# Editing a minibinder against an integrase core domain

The target is an integrase core domain-containing protein from Bacilli.

Target sequence: MSVLVSDLTYVKVGNRWNYICFLIDLYNREIVGYSIGEKKDAALVQRAFASVKYPLGQVKVFHTNRGSEFKNVGIDELLSKYKIKRSLSQKGDPYDNAVAEATFKILKKVV

Starting binder sequence: MIEEKFKEALNKMISLAENRSGNIEEALEVFERALKIFEEAPDSPEAFRMFVEAFVIFIKFVQKQ

The two are predicted to dock like this:
């Protein structure tokens, strides 16, 4: 699959926030990887990539917002290693957001 | 004992997804059971990880409806 979209959400666990990163195949809307952690950082995103069971060499585009957890040297190096192009959300780009937002909306209803 | 209850709920979710025998109400009931187990150990990173795993399976089931 050629395009992965990603975003983060947080869930309150006891008195502490925990973050979830999903990697979602844009076209079939499948969650292909995920990670959890107590910090919103590059490591969280890197662990999500590590969880993907599909060959990352098939990924051509990684689409996210401009958050520092995605836009940093660690993620740049990861994308360069697999020759994945970075795509960043533009103002008024609701399609990619809709896929991630729908997934998080369901999660937020149960917590 | 919590780990055993969670494993049972997770196995039921996997069975629903693989056998295609369940409906949304059954999947939601099993997922809610996983949520209750997580609520009994709200500070446990392991319980949270298991809950996220159950959530991912639940979402995949819903998306195939």
């Amino acid at each position: 699959m050629s395009v992965l979209v990603s975003d983060l959400t947080y869930v309150k666990v006891g008195n502490r926030w925990n973050y979830i990163c999903f990697l979602i195949d844009l076209y079939n809307r499948e969650i292909v990887g995920y990670s959890i952690g107590e910090k919103k950082d590059a490591a969280l995103v890197q662990r999500a990539f590590a969880s993907v069971k599909y060959p990352l060499g098939q990924v051509k585009v990684f689409h996210t917002n401009r958050g520092s957890e995605f836009k940093n040297v660690g993620i740049d190096e990861l994308l360069s290693k697999y020759k994945i192009k970075r795509s960043l959300s533009q103002k008024g780009d609701p399609y990619d957001n809709a896929v991630a937002e729908a997934t998080f909306k369901i999660l937020k209803k149960v917590v | 004992m919590i780990e055993e209850k969670f494993k049972e709920a997770l196995n039921k979710m996997i069975s629903l997804a693989e056998n295609r025998s369940g409906n949304i109400e059954e999947a939601l009931e099993v997922f809610e059971r996983a949520l209750k187990i997580f609520e009994e150990a709200p500070d446990s990173p392991e319980a949270f990880r298991m809950f996220v795993e159950a959530f991912v399976i639940f979402i995949k089931f819903v998306q195939k409806q």

Every structure and every effect on binding here is a computer prediction, not a measurement.

## Step 1: p.Phe48Tyr

Binder Phe48, in helix 3, has no assignable partners because the starting design has no reliable placement on the target. Is predicted binding up, down or flat after p.Phe48Tyr?

Result: Down. The placement stays uncertain, so contacts cannot explain the drop. The starting design remains the parent sequence, which changes only when an edit improves on it.

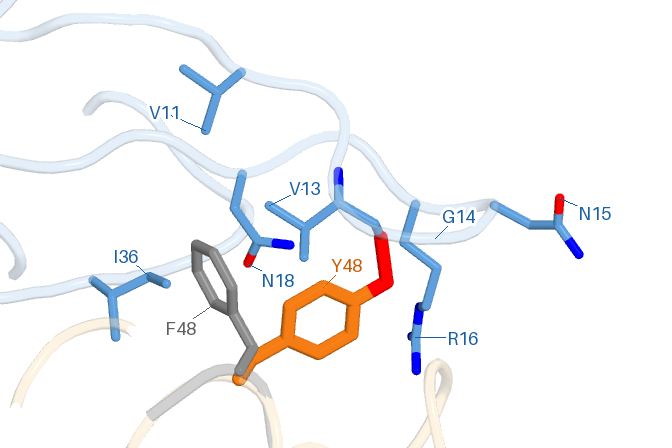
Binder p.Phe48Tyr (old side chain gray, new orange) with target Val11, Val13, Asn18 and Ile36 (blue). Dashes in these pictures mark polar contacts in a single prediction; only those that persist from model to model count as bonds in the text.

## Step 2: p.Ile59Asn

Binder Ile59, further along helix 3, also lacks dependable contacts. Before ordering p.Ile59Asn, would you expect it to hurt binding?

Result: No, predicted binding improves greatly, and the edit joins the parent sequence. The binder now settles into a defined position, with Asn59 resting against target Ile31 and hydrogen-bonding to its backbone. An isoleucine side chain cannot make that bond, which probably helps anchor the helix.

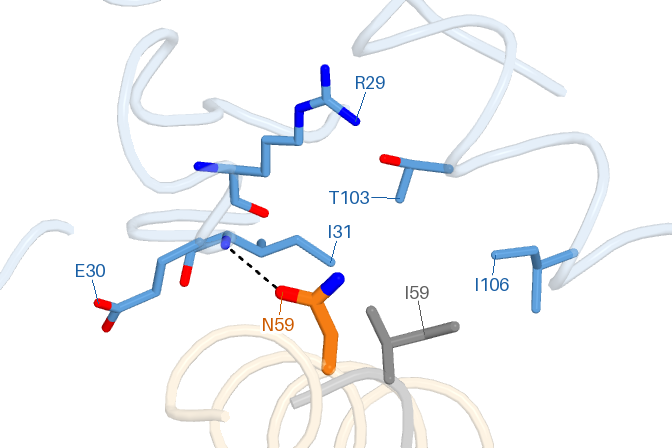
Binder p.Ile59Asn with target Arg29, Glu30, Ile31, Thr103 and Ile106.

## Step 3: p.Lys60Arg

Binder Lys60, in helix 3, lies against target Glu30, forms a salt bridge with it and hydrogen-bonds to the backbone of target Ile31. Does p.Lys60Arg weaken predicted binding?

Result: Yes, it does. Arginine keeps the charge and the same interactions, so the contacts leave the loss unexplained.

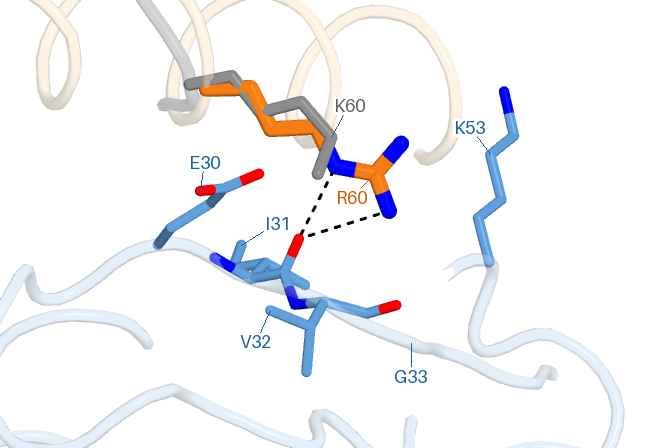
Binder p.Lys60Arg with target Glu30, Ile31, Val32 and Lys53.

## Step 4: p.Glu39Tyr

Binder Glu39, in helix 2, only grazes target Val110. Can the p.Glu39Tyr variant out-bind the parent sequence?

Result: No, it is predicted to fall short. Tyr39 hydrogen-bonds to the Val110 backbone, and binder Asp43 settles against target Gly14. However, binder Glu18 loses its salt bridge to target Lys53, binder Phe51 leaves target Leu107, and binder Lys60 loses its backbone bond. The gains may pull the binder away from more valuable contacts.

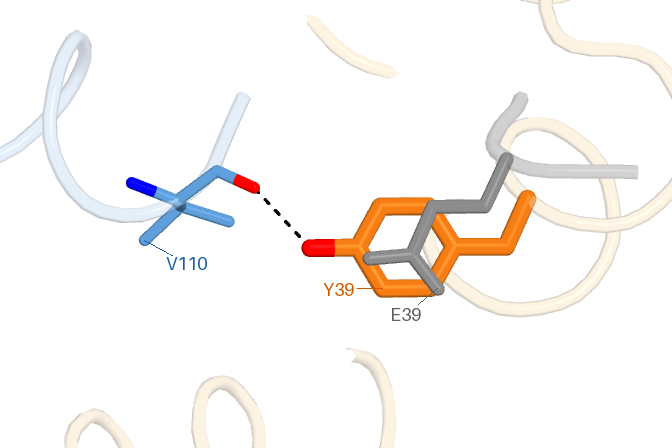
Binder p.Glu39Tyr with target Val110.

## Step 5: p.Phe48Glu

In the parent sequence, binder Phe48 now nestles among target Val11, Val13, Asn18, Ile20 and Ile36. Up, down or flat: where does p.Phe48Glu take predicted binding?

Result: Far down. The binder no longer has a reliable placement, probably because burying a charge in this largely hydrophobic patch is costly.

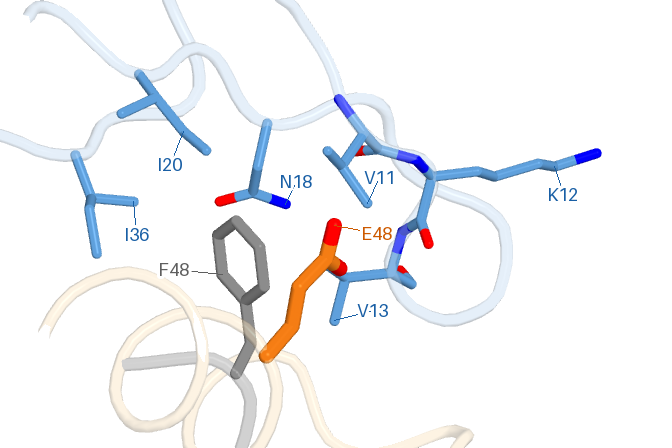
Binder p.Phe48Glu, overlaid on the parent's pose, with target Val11, Val13, Asn18, Ile20 and Ile36.

## Step 6: p.Arg49Lys

Binder Arg49, in helix 3, leans on target Ile36. Before p.Arg49Lys goes on an order sheet, tell me: does it hurt binding?

Result: No, the prediction is essentially neutral, and Arg49 stays. Lysine also reaches Ile36, suggesting that either side chain's hydrocarbon stretch will serve.

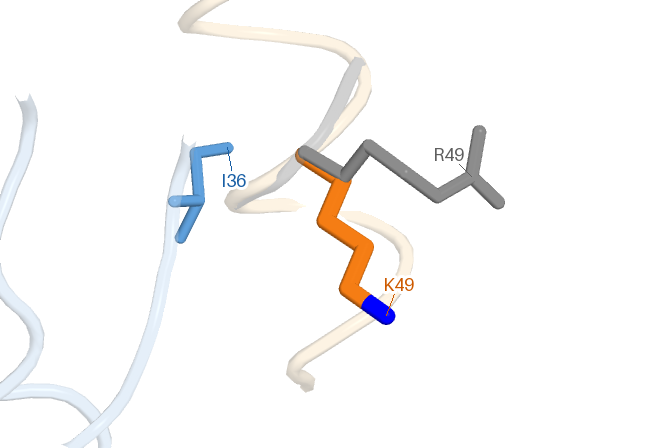
Binder p.Arg49Lys with target Ile36.

## Step 7: p.Asn59Gln

Binder Asn59 touches target Ile31 and bonds to its backbone. Does p.Asn59Gln, which lengthens the side chain by one carbon, weaken predicted binding?

Result: Yes, it does. Gln59 still touches Ile31, but the hydrogen bond disappears, as does the contact between binder Phe55 and Ile31. The amide apparently needs asparagine's shorter reach.

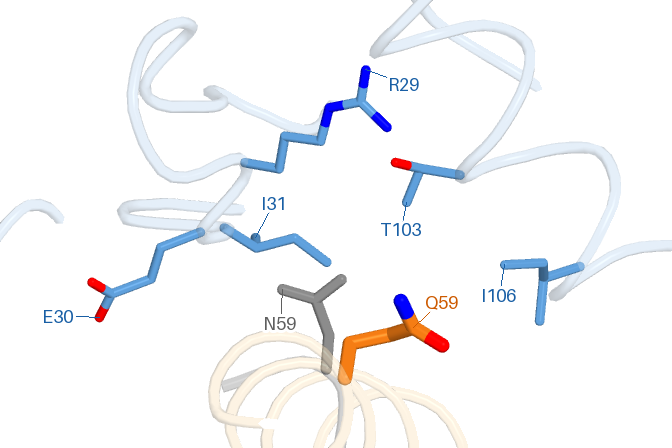
Binder p.Asn59Gln with target Arg29, Glu30, Ile31, Thr103 and Ile106.

## Step 8: p.Asp43His

Binder Asp43, in the loop between helices 2 and 3, just brushes target Val13 and Gly14. Can the p.Asp43His variant bind better than the parent sequence?

Result: No, it falls far short in the prediction. His43 presses against Gly14, but binder Glu18 loses its salt bridge and binder Lys60 its backbone bond. The ring may shift how the whole binder sits.

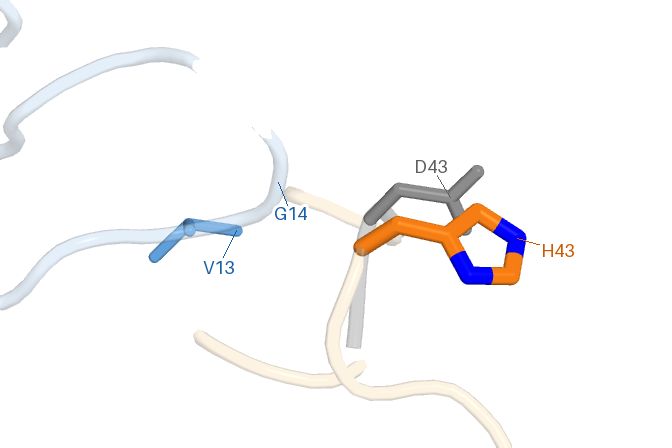
Binder p.Asp43His with target Val13 and Gly14.

## Step 9: p.Asp43Val

Now p.Asp43Val puts a branched hydrophobic residue at that same lightly touching position. Does predicted binding rise, fall or hold?

Result: It falls sharply. Val43 only skims target Val13. Binder Pro42 loses its backbone-to-backbone hydrogen bond with target Gly14, binder Phe48 leaves target Asn18, and the Glu18 salt bridge goes again. Aspartate may support a loop shape that valine cannot.

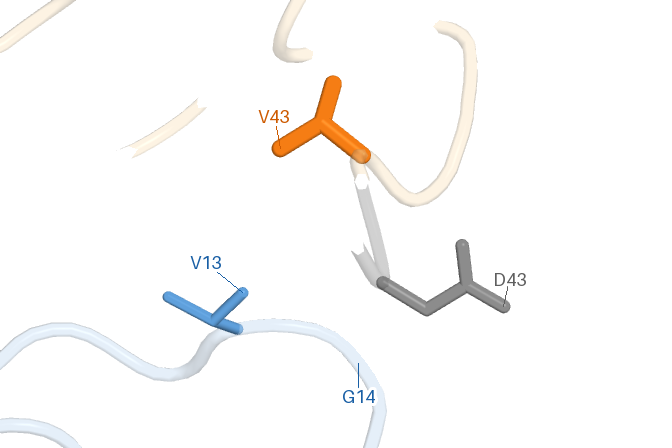
Binder p.Asp43Val with target Val13 and Gly14.

## Step 10: p.Glu53Leu

Binder Glu53, in helix 3, has only glancing contact with target Tyr34. If you were ordering p.Glu53Leu, should you expect binding to suffer?

Result: Yes, predicted binding suffers badly, and the binder's placement becomes uncertain. So faint a contact does not explain this, though an exposed leucine might encourage competing arrangements.

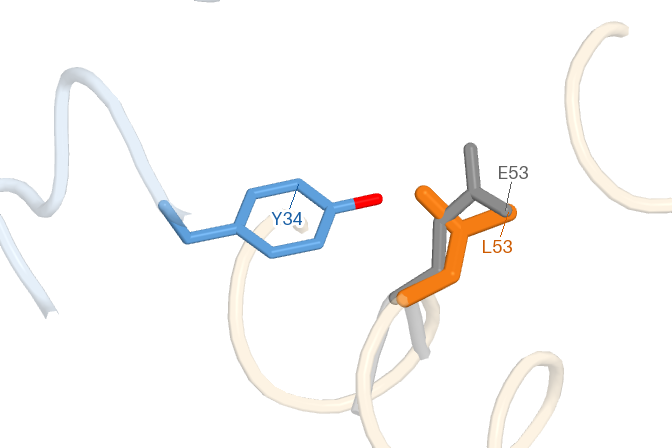
Binder p.Glu53Leu, overlaid on the parent's pose, with target Tyr34.

## Step 11: p.Lys64Arg

Binder Lys64, at the end of helix 3, makes no lasting contact with the target. Does p.Lys64Arg weaken predicted binding?

Result: No, it strengthens it greatly, and the edit enters the parent sequence alongside Asn59. Arg64 forms a salt bridge with target Glu30. Its longer reach and broad guanidinium group probably hold that carboxylate more steadily than lysine can from here.

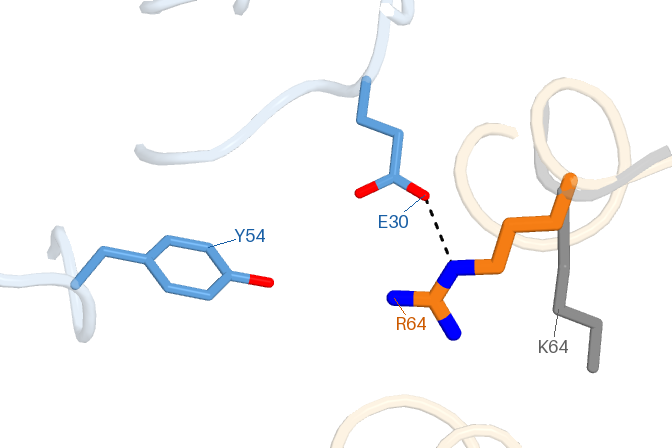
Binder p.Lys64Arg with target Glu30 and Tyr54.

## Step 12: p.Arg20Ser

Binder Arg20, in the loop after helix 1, scarcely reaches target Glu30. Can the p.Arg20Ser variant out-bind the new parent sequence?

Result: No, its predicted binding is weaker. Ser20 has no stable target partner, and binder Phe38 loses contact with target Val11. Arginine's charge may attract Glu30 even without a close pairing.

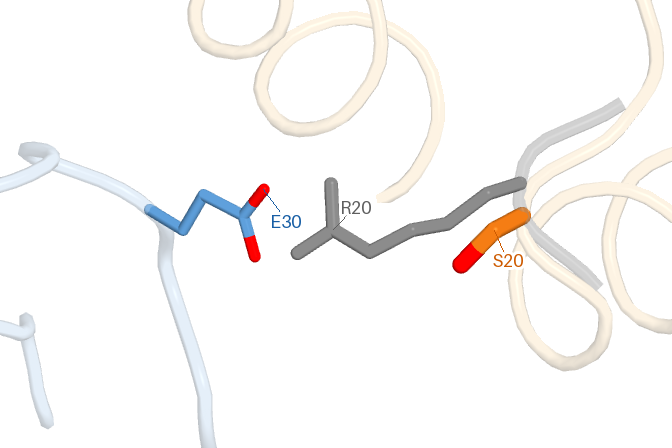
Binder p.Arg20Ser with target Glu30.

## Step 13: p.Phe38Tyr

Binder Phe38, in helix 2, rests on target Val11 and Val13. Is predicted binding up, down or flat after p.Phe38Tyr adds a hydroxyl?

Result: Far down. Tyr38 contacts target Val111 instead. Binder Asp43 gains contact with target Gly14 and binder Arg64 bonds to target Tyr54, but the binder's Glu18 salt bridge and its Pro42 and Lys60 hydrogen bonds vanish. The hydroxyl probably fits poorly against the original valines, displacing the ring.

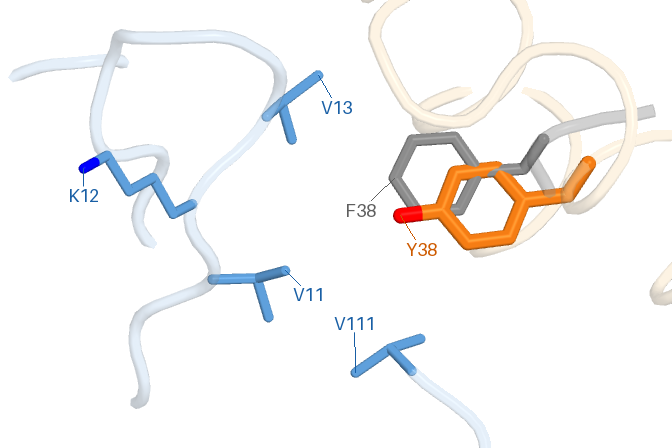
Binder p.Phe38Tyr with target Val11, Val13 and Val111.

## Step 14: p.Glu53Lys

Binder Glu53 still only grazes target Tyr34. Before anyone orders p.Glu53Lys, tell me: does reversing the charge hurt binding?

Result: No, it is predicted to be about neutral, and Glu53 stays. The lysine touches Tyr34 just as lightly. Together with step 10, this suggests that the position needs a polar side chain, with either charge acceptable.

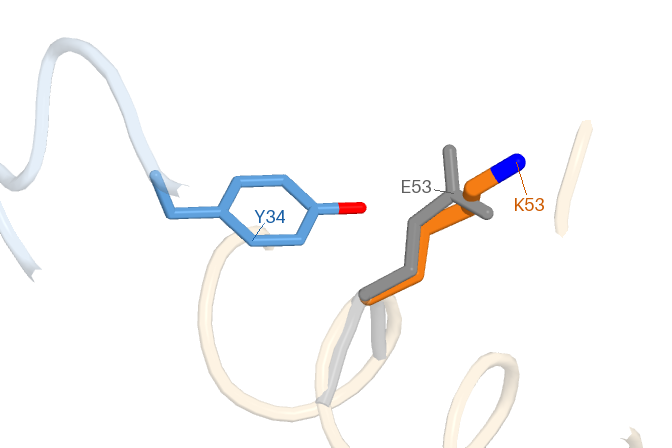
Binder p.Glu53Lys with target Tyr34.

## Step 15: p.Asp43Gly

Binder Asp43 remains in marginal contact with target Val13 and Gly14. Does removing its side chain through p.Asp43Gly weaken predicted binding?

Result: Yes, severely. Gly43 brushes the same residues, but binder Phe38 leaves target Val11 and Val13, and the Glu18 salt bridge breaks. Every replacement tried here loses that distant bridge, so aspartate plausibly organizes the loop and thereby orients the binder.

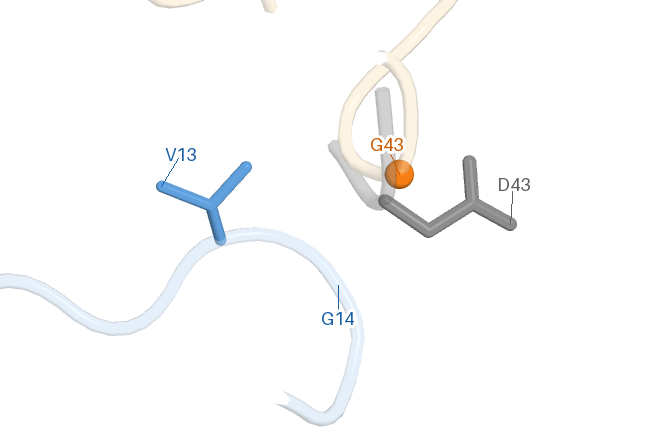
Binder p.Asp43Gly with target Val13 and Gly14.

## Step 16: p.Phe48Leu

Binder Phe48 covers target Val11, Val13, Asn18, Ile20 and Ile36. Can the p.Phe48Leu variant out-bind the parent sequence?

Result: No, the prediction is a tie, and Phe48 stays. Leu48 gives up Ile20 and Ile36, while binder Phe38, Pro45 and Val52 gain contacts with target Val111, Val13 and Phe22, respectively. This repacking may compensate for the smaller hydrophobic side chain.

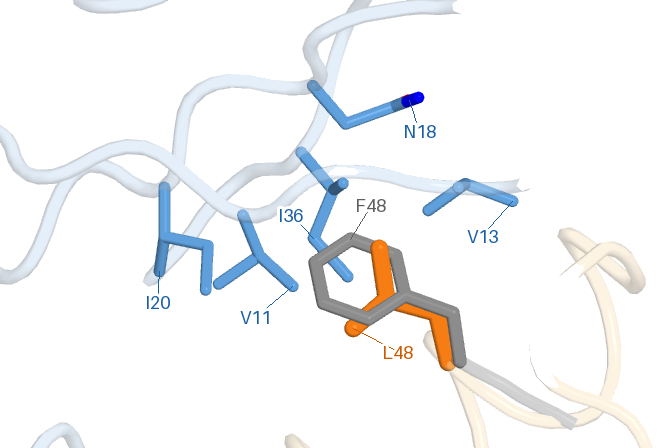
Binder p.Phe48Leu with target Val11, Val13, Asn18, Ile20 and Ile36.

## What does this target want from a binder?

The best design carries p.Ile59Asn+p.Lys64Arg and is predicted to bind far better than the start, with a confidently modelled interface.

Final binder sequence: MIEEKFKEALNKMISLAENRSGNIEEALEVFERALKIFEEAPDSPEAFRMFVEAFVIFNKFVQRQ

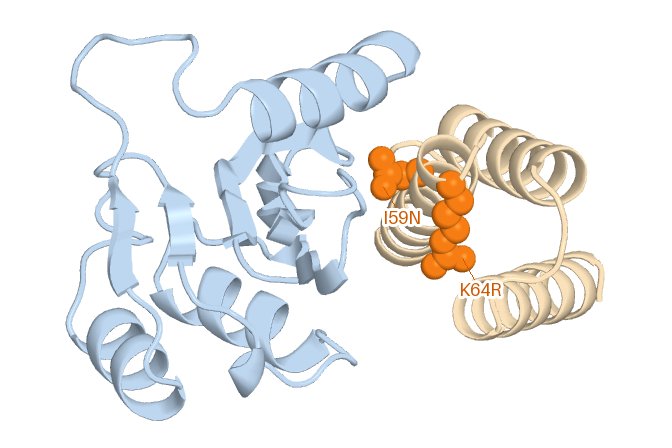
The final complex, with the target pale blue, the binder pale orange and the side chains that differ from the start as orange spheres.

The predictions favor a hydrophobic face built mainly on helix 3. Binder Phe48 and, from helix 2, Phe38 cover the target strand bearing Val11 and Val13. Binder Val52 and Val56 together meet target Ile20, Phe22, Ile31, Tyr34 and Ile36, while binder Leu35, Phe51 and Phe55 engage the target helix spanning Thr103 to Val110. Position 48 accepts phenylalanine or leucine, and position 38 prefers phenylalanine to tyrosine.

Around that face, they favor precisely placed polar groups. Binder Asn59 and Lys60 bond to the backbone of target Ile31, and the backbone of binder Pro42 bonds to that of target Gly14. Binder Arg64 and Glu18 form salt bridges with target Glu30 and Lys53, respectively. The choice between similar residues depends on the site: arginine fares better at 64, lysine at 60, and either serves at 49.

The predictions argue against tyrosine at binder positions 38, 39 and 48, glutamate at 48, a longer amide at 59 and leucine at 53. They also favor keeping binder Asp43 and Arg20, which appear to matter despite hardly meeting the target.